Minibinder variants against a Streptomyces primase/polymerase domain protein

The target was a DNA primase/polymerase bifunctional N-terminal domain-containing protein from Streptomyces.

Target sequence: MSDVRALVEPSPGVLVHTARDRELASAHWLLSAAPAIKEARREWAENGIAVLRCGGLFTAIRISADIVHAAAGTDDPAAVCDYLARILRGPVFADHTSRRFYALVPASTSRLPVWSGNTIPDVECLGGNSFLGVPRPGRDDPRETRCHWVVPLDGPGDLCSPHAVRQLIDYGRFKRAAAERADDE

Starting binder: MSEQEELLAEYNKYFDLAYDLDENDPKAQEYKEKAFEAEDKLQEKLGVSPADVMLAHAKLVEERNQ

The two are predicted to dock like this:
Amino acid sequence: MSDVRALVEPSPGVLVHTARDRELASAHWLLSAAPAIKEARREWAENGIAVLRCGGLFTAIRISADIVHAAAGTDDPAAVCDYLARILRGPVFADHTSRRFYALVPASTSRLPVWSGNTIPDVECLGGNSFLGVPRPGRDDPRETRCHWVVPLDGPGDLCSPHAVRQLIDYGRFKRAAAERADDE
Amino acid sequence: MSEQEELLAEYNKYFDLAYDLDENDPKAQEYKEKAFEAEDKLQEKLGVSPADVMLAHAKLVEERNQ
């Protein structure tokens, strides 16, 4: 029962320290997916983005921003961030150049029947031989890098549920299709 | 059972049915439409946001898998 003190509201300094510890642990966990850990650390330091291997610890579902915005009912970045944090409760980063969001999910996701065919337009679950440019934890300012966290990874392996990601995708596609039908009338 | 509880149950039922089907199965589209119509009614009639509907469903799935 070492966590009794964690139930008590800590002093201000402790909260900042605890969040930084989770960020460091998340960074270390992500780096265990790197082909070469020292190189990935250098890439994060120099470019803010490191190449990590999918299929071992995690993979990602790549989602067009149009689907995410349709599901959220807005393209306002702060509102989209709050929406994604609420419904996915797991790590998501954005790539502004390609206008895509990446939801990190368990590595096994790409082998599930509902994902393995990659039959959904504008959506891709990355396979086990894929490499992904992942922003450094703590990079959440879009003006500093083209890839940044929208919902941070909050601890090792604390990933999005593929089921929750599918709710987002299916709803976003439903809303987009409904808008297209209204425009054709 | 309240109208809110009935509509949430309808969403949960049809989304789960759709989730287990191939994306190209015509029943998958039918079930998704029923789920999202219930979700729209929750918002329009009862002020329950789509995000809260999805979160409630996600929590049920987590409980089922424990």
């Amino acid at each position: 029962m070492s966590d009794v003190r964690a139930l008590v509201e800590p002093s201000p300094g402790v909260l900042v320290h605890t969040a930084r510890d989770r960020e460091l642990a998340s960074a270390h966990w992500l780096l265990s997916a790197a082909p070469a850990i020292k190189e990935a650390r250098r890439e994060w330091a120099e470019n803010g983005i490191a190449v990590l291997r999918c299929g071992g610890l995690f993979t990602a579902i790549r989602i067009s921003a149009d689907i995410v915005h349709a599901a959220a009912g807005t393209d306002d970045p702060a509102a989209v961030c709050d929406y994604l944090a609420r419904i996915l409760r797991g790590p998501v980063f954005a790539d502004h150049t390609s206008r895509r969001f990446y939801a990190l999910v368990p590595a096994s996701t790409s082998r599930l029947p509902v994902w393995s065919g990659n039959t959904i337009p504008d959506v891709e679950c990355l396979g086990g031989n894929s490499f992904l440019g992942v922003p450094r934890p703590g990079r959440d300012d879009p003006r500093e890098t083209r890839c940044h966290w929208v919902v941070p990874l909050d601890g090792p392996g604390d990933l999005c549920s593929p089921h929750a990601v599918r709710q987002l995708i299916d709803y976003g596609r439903f809303k987009r299709a409904a808008a297209e039908r209204a425009d054709d009338e | 059972m309240s109208e809110q509880e009935e509509l949430l149950a309808e969403y949960n039922k049809y989304f789960d049915l759709a989730y287990d089907l191939d994306e190209n199965d015509p029943k998958a589209q039918e079930y998704k439409e029923k789920a999202f119509e219930a979700e729209d009614k929750l918002q329009e009639k009862l002020g329950v946001s789509p995000a809260d509907v999805m979160l409630a469903h996600a929590k049920l799935v987590e409980e089922r898998n424990q």

All structures here were computed, so every effect on binding is a prediction rather than a measurement.

Trial 1 made E62A in the binder's third helix, where the glutamate formed a salt bridge with target R89. Grafting it onto the starting design, the initial reference, greatly loosened the predicted grip. The variant could not be placed reliably, perhaps because alanine offered the arginine no opposite charge.

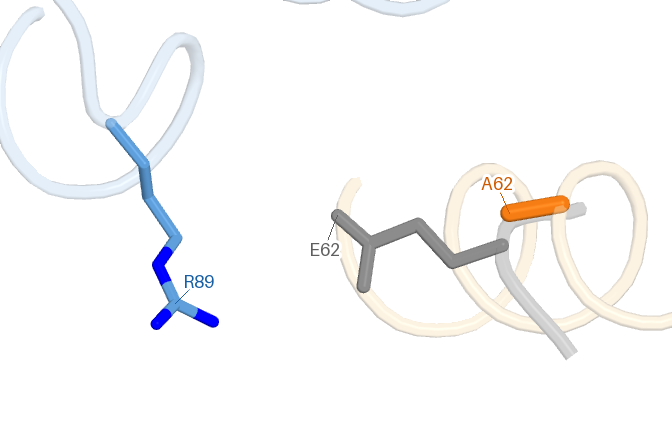
E62A beside target R89, with the old side chain gray, the new one orange and the target blue. The close-ups each come from a single predicted structure, whose polar contacts are dashed; the text counts only contacts that most of the models share.

Trial 2, Y11K, replaced a first-helix tyrosine that lay against target Q167 and hydrogen-bonded to it. In this variant, the modeled bond with the target was far weaker than in the reference. No dependable arrangement emerged; a flexible lysine probably could not reproduce the tyrosine's hydrogen bond.

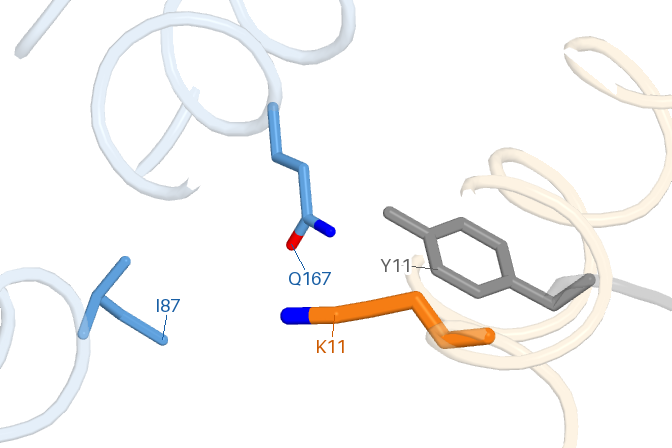
Y11K with target I87 and Q167.

Trial 3 combined K32H/H57R. Binder K32, in the second helix, paired with target D170, while H57, in the third, hydrogen-bonded to target H163 and touched Q167. Predicted engagement fell sharply. The binder's position became uncertain, and either substitution could have been responsible.

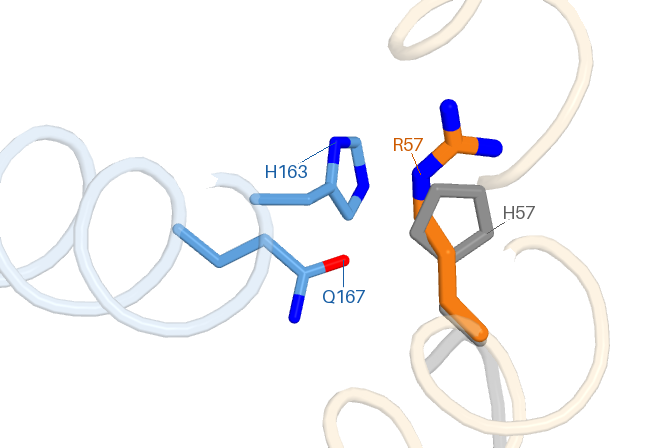
H57R with target H163 and Q167.

Trial 4, E62Q, swapped the glutamate paired with target R89 for a neutral amide. It left the computed grip much looser. Glutamine made no lasting target contact despite its similar size, suggesting, along with E62A, that the charge mattered.

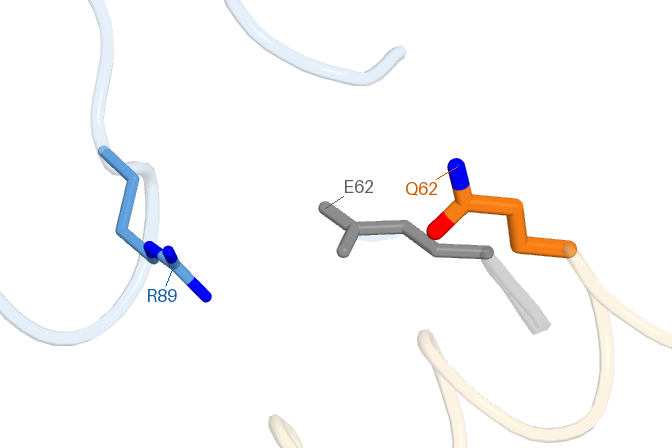
E62Q with target R89.

Trial 5, K59Y, changed a third-helix lysine that rested against target R89. The variant was predicted to bind far more weakly than the reference. It had no trustworthy placement, and the contacts did not explain the loss.

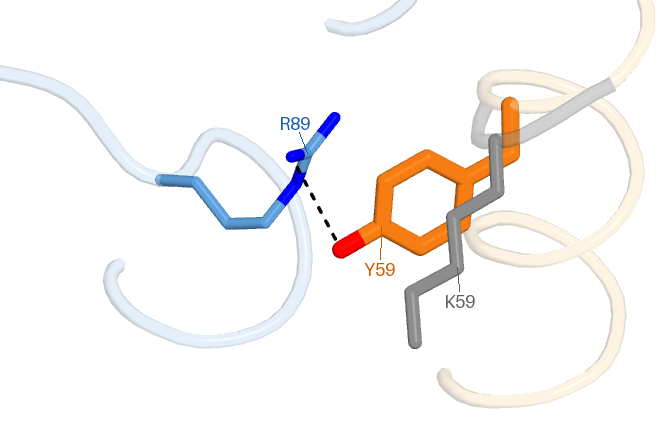
K59Y with target R89.

Trial 6 put A51M/M54Y into the third helix. The alanine touched target Y83, and the methionine lay against target Q167 and Y171. Modeled engagement dropped steeply. With no reliable complex to inspect, crowding by either larger side chain was only a plausible cause.

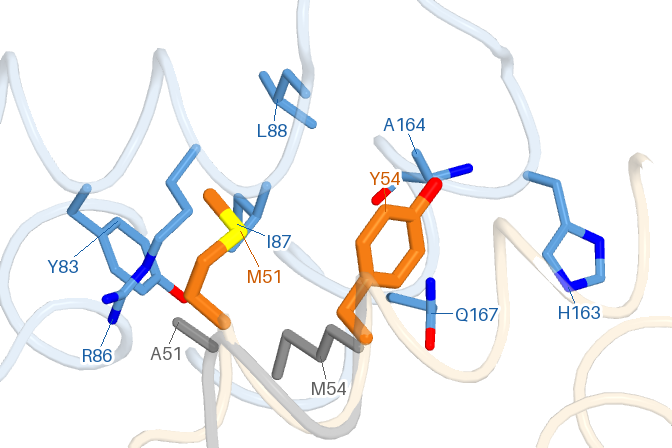
A51M/M54Y laid onto the reference's pose, with target Y83, R86, I87, L88, H163, A164 and Q167.

Trial 7 made E33K/P50T. Binder E33, in the second helix, had no regular target partner, while P50, in the third, touched target Y171. Adding the pair improved the predicted grip, and this variant became the reference. K33 only grazed target F174, and T50 kept the Y171 contact. Elsewhere, binder D40 gained a hydrogen bond to target Y171, and binder M54 reached target I87 and L168. The helices may have seated more snugly, though neither substitution was tested alone.

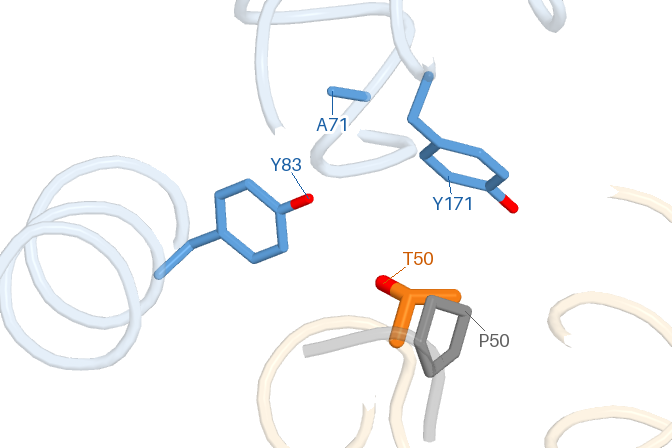
P50T with target A71, Y83 and Y171.

Trial 8, M54V, shortened the methionine now nestled among target I87, Q167, L168 and Y171. The variant's computed binding was much weaker than the reference's. Valine touched target I87, A164 and Q167 but missed L168 and Y171, and binder H57 lost its hydrogen bond to target H163. Methionine's flexible reach probably suited this largely hydrophobic patch.

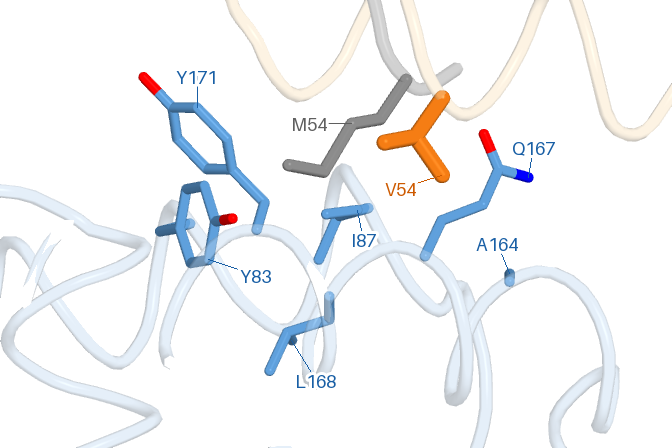
M54V with target Y83, I87, A164, Q167, L168 and Y171.

Trial 9, F15W, enlarged a first-helix ring that contacted target H163, R166, Q167 and D170. Predicted engagement was greatly reduced. The binder found no convincing position, possibly because tryptophan was too bulky to sit against that target helix.

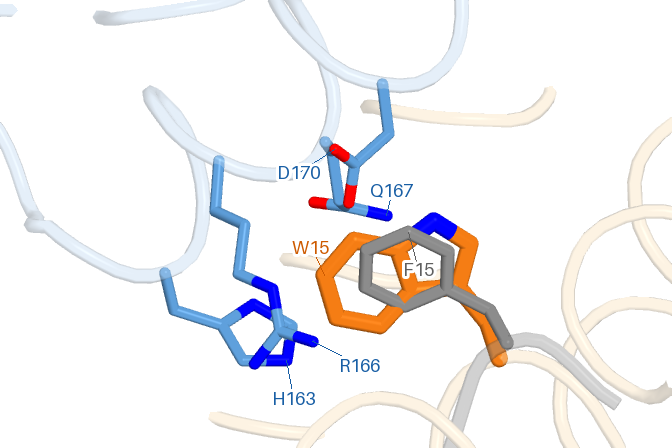
F15W with target H163, R166, Q167 and D170.

Trial 10, D52S, replaced the third-helix aspartate that formed a salt bridge with target R86. The substitution loosened the modeled grip severely. The resulting geometry was uncertain, but a short, neutral serine likely could not stand in for the charge pair.

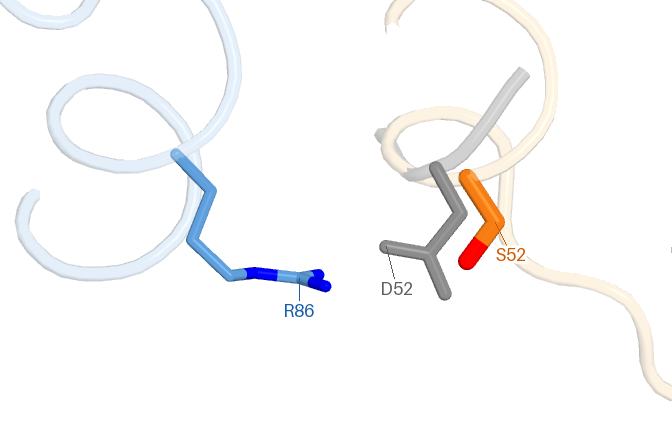
D52S with target R86.

Trial 11 joined A51M/H57R. The alanine sat against target Y83 and R86, and the histidine met target H163 and Q167. This variant was expected to bind far less tightly than the reference. Its contacts could not be established, and since both substitutions had only appeared in pairs, their effects remained entangled.

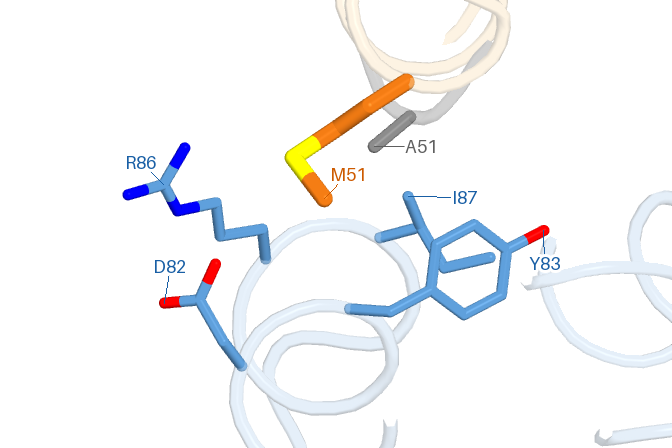
A51M with target D82, Y83, R86 and I87.

Trial 12, E39N/A51R, changed a second-helix glutamate touching target Y171 and the alanine beside target Y83 and R86. Computed engagement fell far below the reference. No clear binding arrangement appeared. The new arginine may have been crowded or repelled by target R86, although E39N could also have contributed.

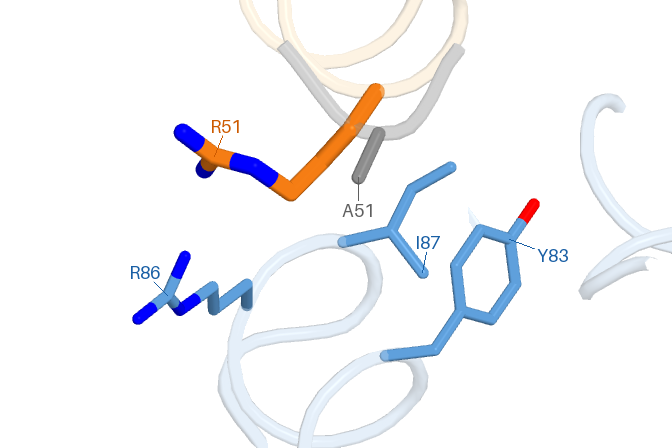
A51R with target Y83, R86 and I87.

Trial 13, F15M, revisited the phenylalanine lying across target H163, R166, Q167 and D170. Grafting it on tightened the predicted grip, and it was carried forward. Methionine itself merely brushed target Q167. However, binder Y19 and T50 gained hydrogen bonds to target D170 and Y83, respectively, and binder A51 reached target I87. Binder E23 lost its salt bridge to target R173, and binder H57 its contact with target Q167. Less bulk may have let the neighbors settle, which would also fit the F15W result.

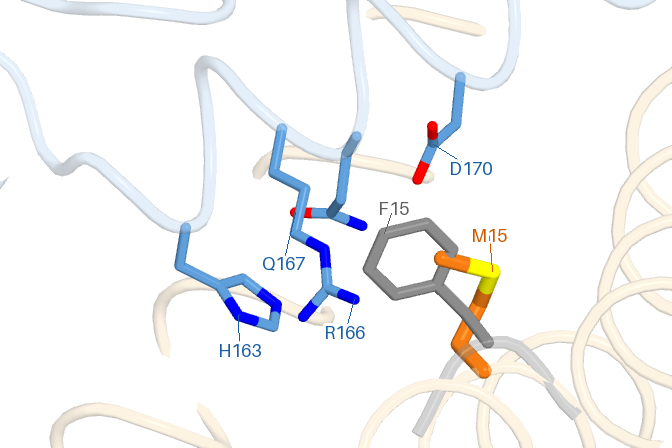
F15M with target H163, R166, Q167 and D170.

Trial 14, Y19E, replaced a first-helix tyrosine that leaned on target H163 and R166 and hydrogen-bonded to D170 and the R166 backbone. The variant's modeled binding was far weaker. It could not be positioned with confidence; glutamate lacked the ring and hydroxyl, and target D170 may have repelled it.

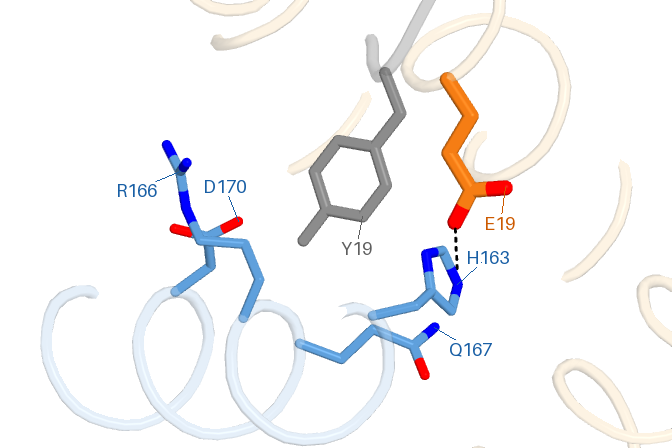
Y19E with target H163, R166, Q167 and D170.

Trial 15, F36Y, added a hydroxyl to the second-helix ring resting on target D170, Y171 and F174. Predicted engagement declined sharply. Tyrosine hydrogen-bonded to the backbone of target Y171, and binder H57 and E62 gained hydrogen bonds too. But the ring left target D170, and binder E39 and D40 lost hold of target Y171. Accommodating the hydroxyl apparently cost more than it returned.

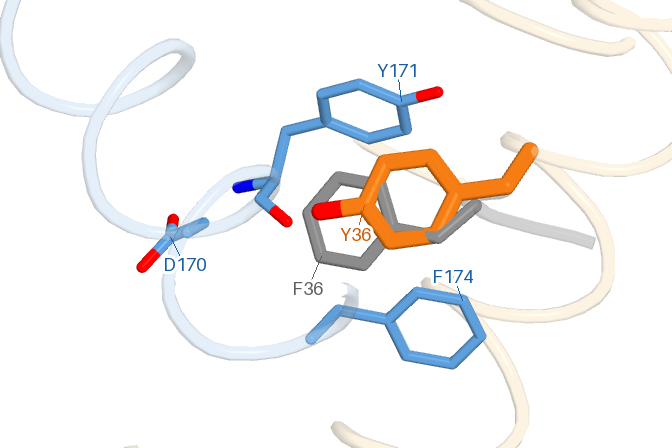
F36Y with target D170, Y171 and F174.

Trial 16, L55E, changed a third-helix leucine lying against R89 in a target loop. It made the computed grip much looser. Glutamate did form a salt bridge with that arginine, and binder S49 gained a hydrogen bond to target R86. These presumably could not repay the lost nonpolar packing and the cost of stripping water from a charge.

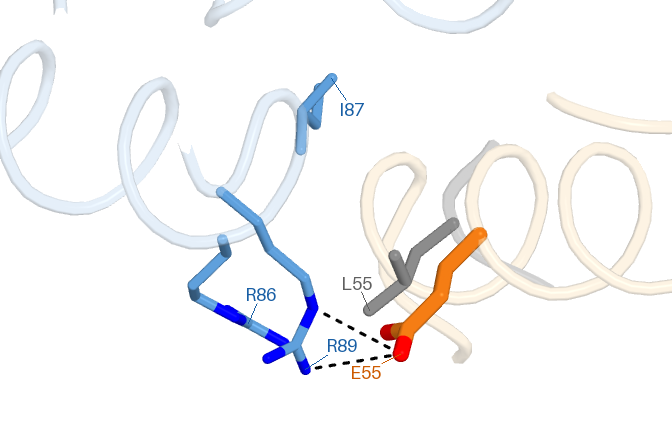
L55E with target R86, I87 and R89.

Trial 17, Y11Q, returned to the tyrosine hydrogen-bonded to target Q167. In this variant, predicted binding was far weaker than in the reference. Glutamine scarcely reached Q167, and binder E39, T50 and M54 lost interactions with target Y171, Y83 and L168, respectively. As with Y11K, the likely deficit was a rigid ring holding a hydrogen-bonding group in place.

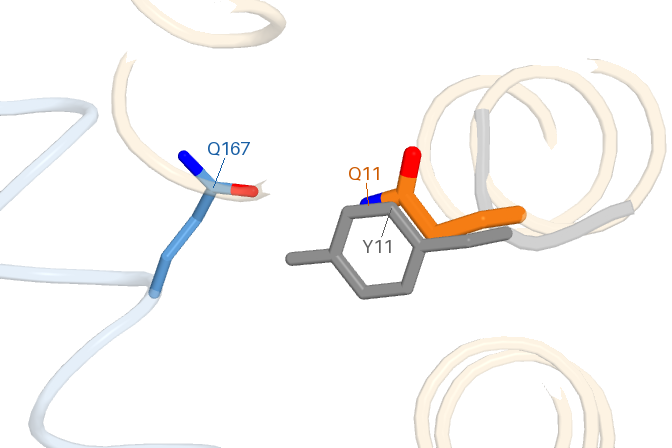
Y11Q with target Q167.

Trial 18, L55Y, put an aromatic ring in place of the leucine beside target R89. Modeled engagement improved, making this the new reference. Tyrosine covered target I87 as well as R89, binder Y19 gained packing against target Q167, and binder H57 against target H163 and Q167. Taken with L55E, this suggested that a broad packing surface mattered more here than an opposite charge.

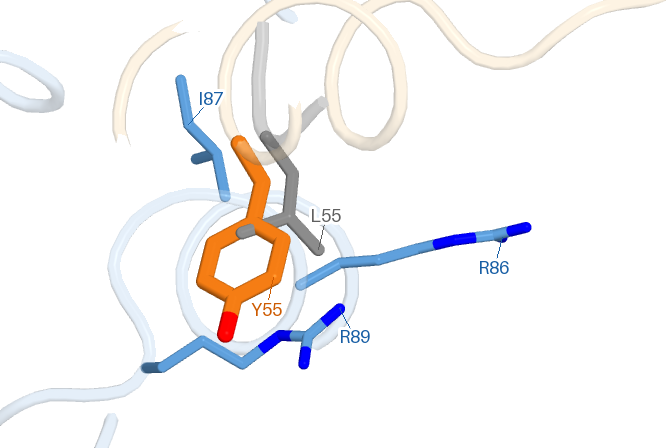
L55Y with target R86, I87 and R89.

The best design overall carried F15M/E33K/P50T/L55Y and was predicted to bind far better than the start, with a confidently modeled interface.

Final binder: MSEQEELLAEYNKYMDLAYDLDENDPKAQEYKKKAFEAEDKLQEKLGVSTADVMYAHAKLVEERNQ

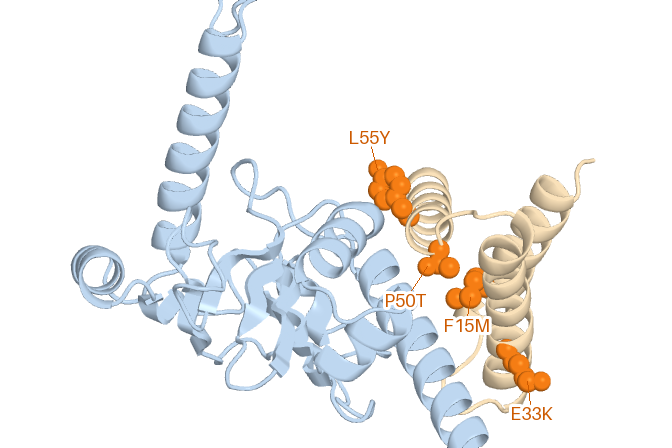
The whole final complex, with the target pale blue, the binder pale orange and side chains that differ from the start as orange spheres.

The predictions favored a binder that covered the target helix running from H163 to K175. That meant tyrosines at binder positions 11 and 19 to hydrogen-bond with target Q167 and D170, phenylalanine at 36 against target Y171 and F174, and a long, flexible methionine at 54 reaching target I87 and L168. Binder H57, K32 and D40 added polar links to target H163, D170 and Y171, respectively, though none was varied alone.

Along target Y83 to R89, the predictions favored an acid at binder position 52 and an aromatic ring at 55. Threonine at 50, lysine at 33 and a small alanine at 51 had support only from paired substitutions. Binder E62 and K59 were also best retained when tested, although neither was a steady contact in the final complex.

The predictions argued against bulky rings at binder position 15, where methionine fared best, against neutralizing the acids facing target R86 and R89, and against trading established packing for a new hydrogen bond or salt bridge, as at binder positions 36 and 55.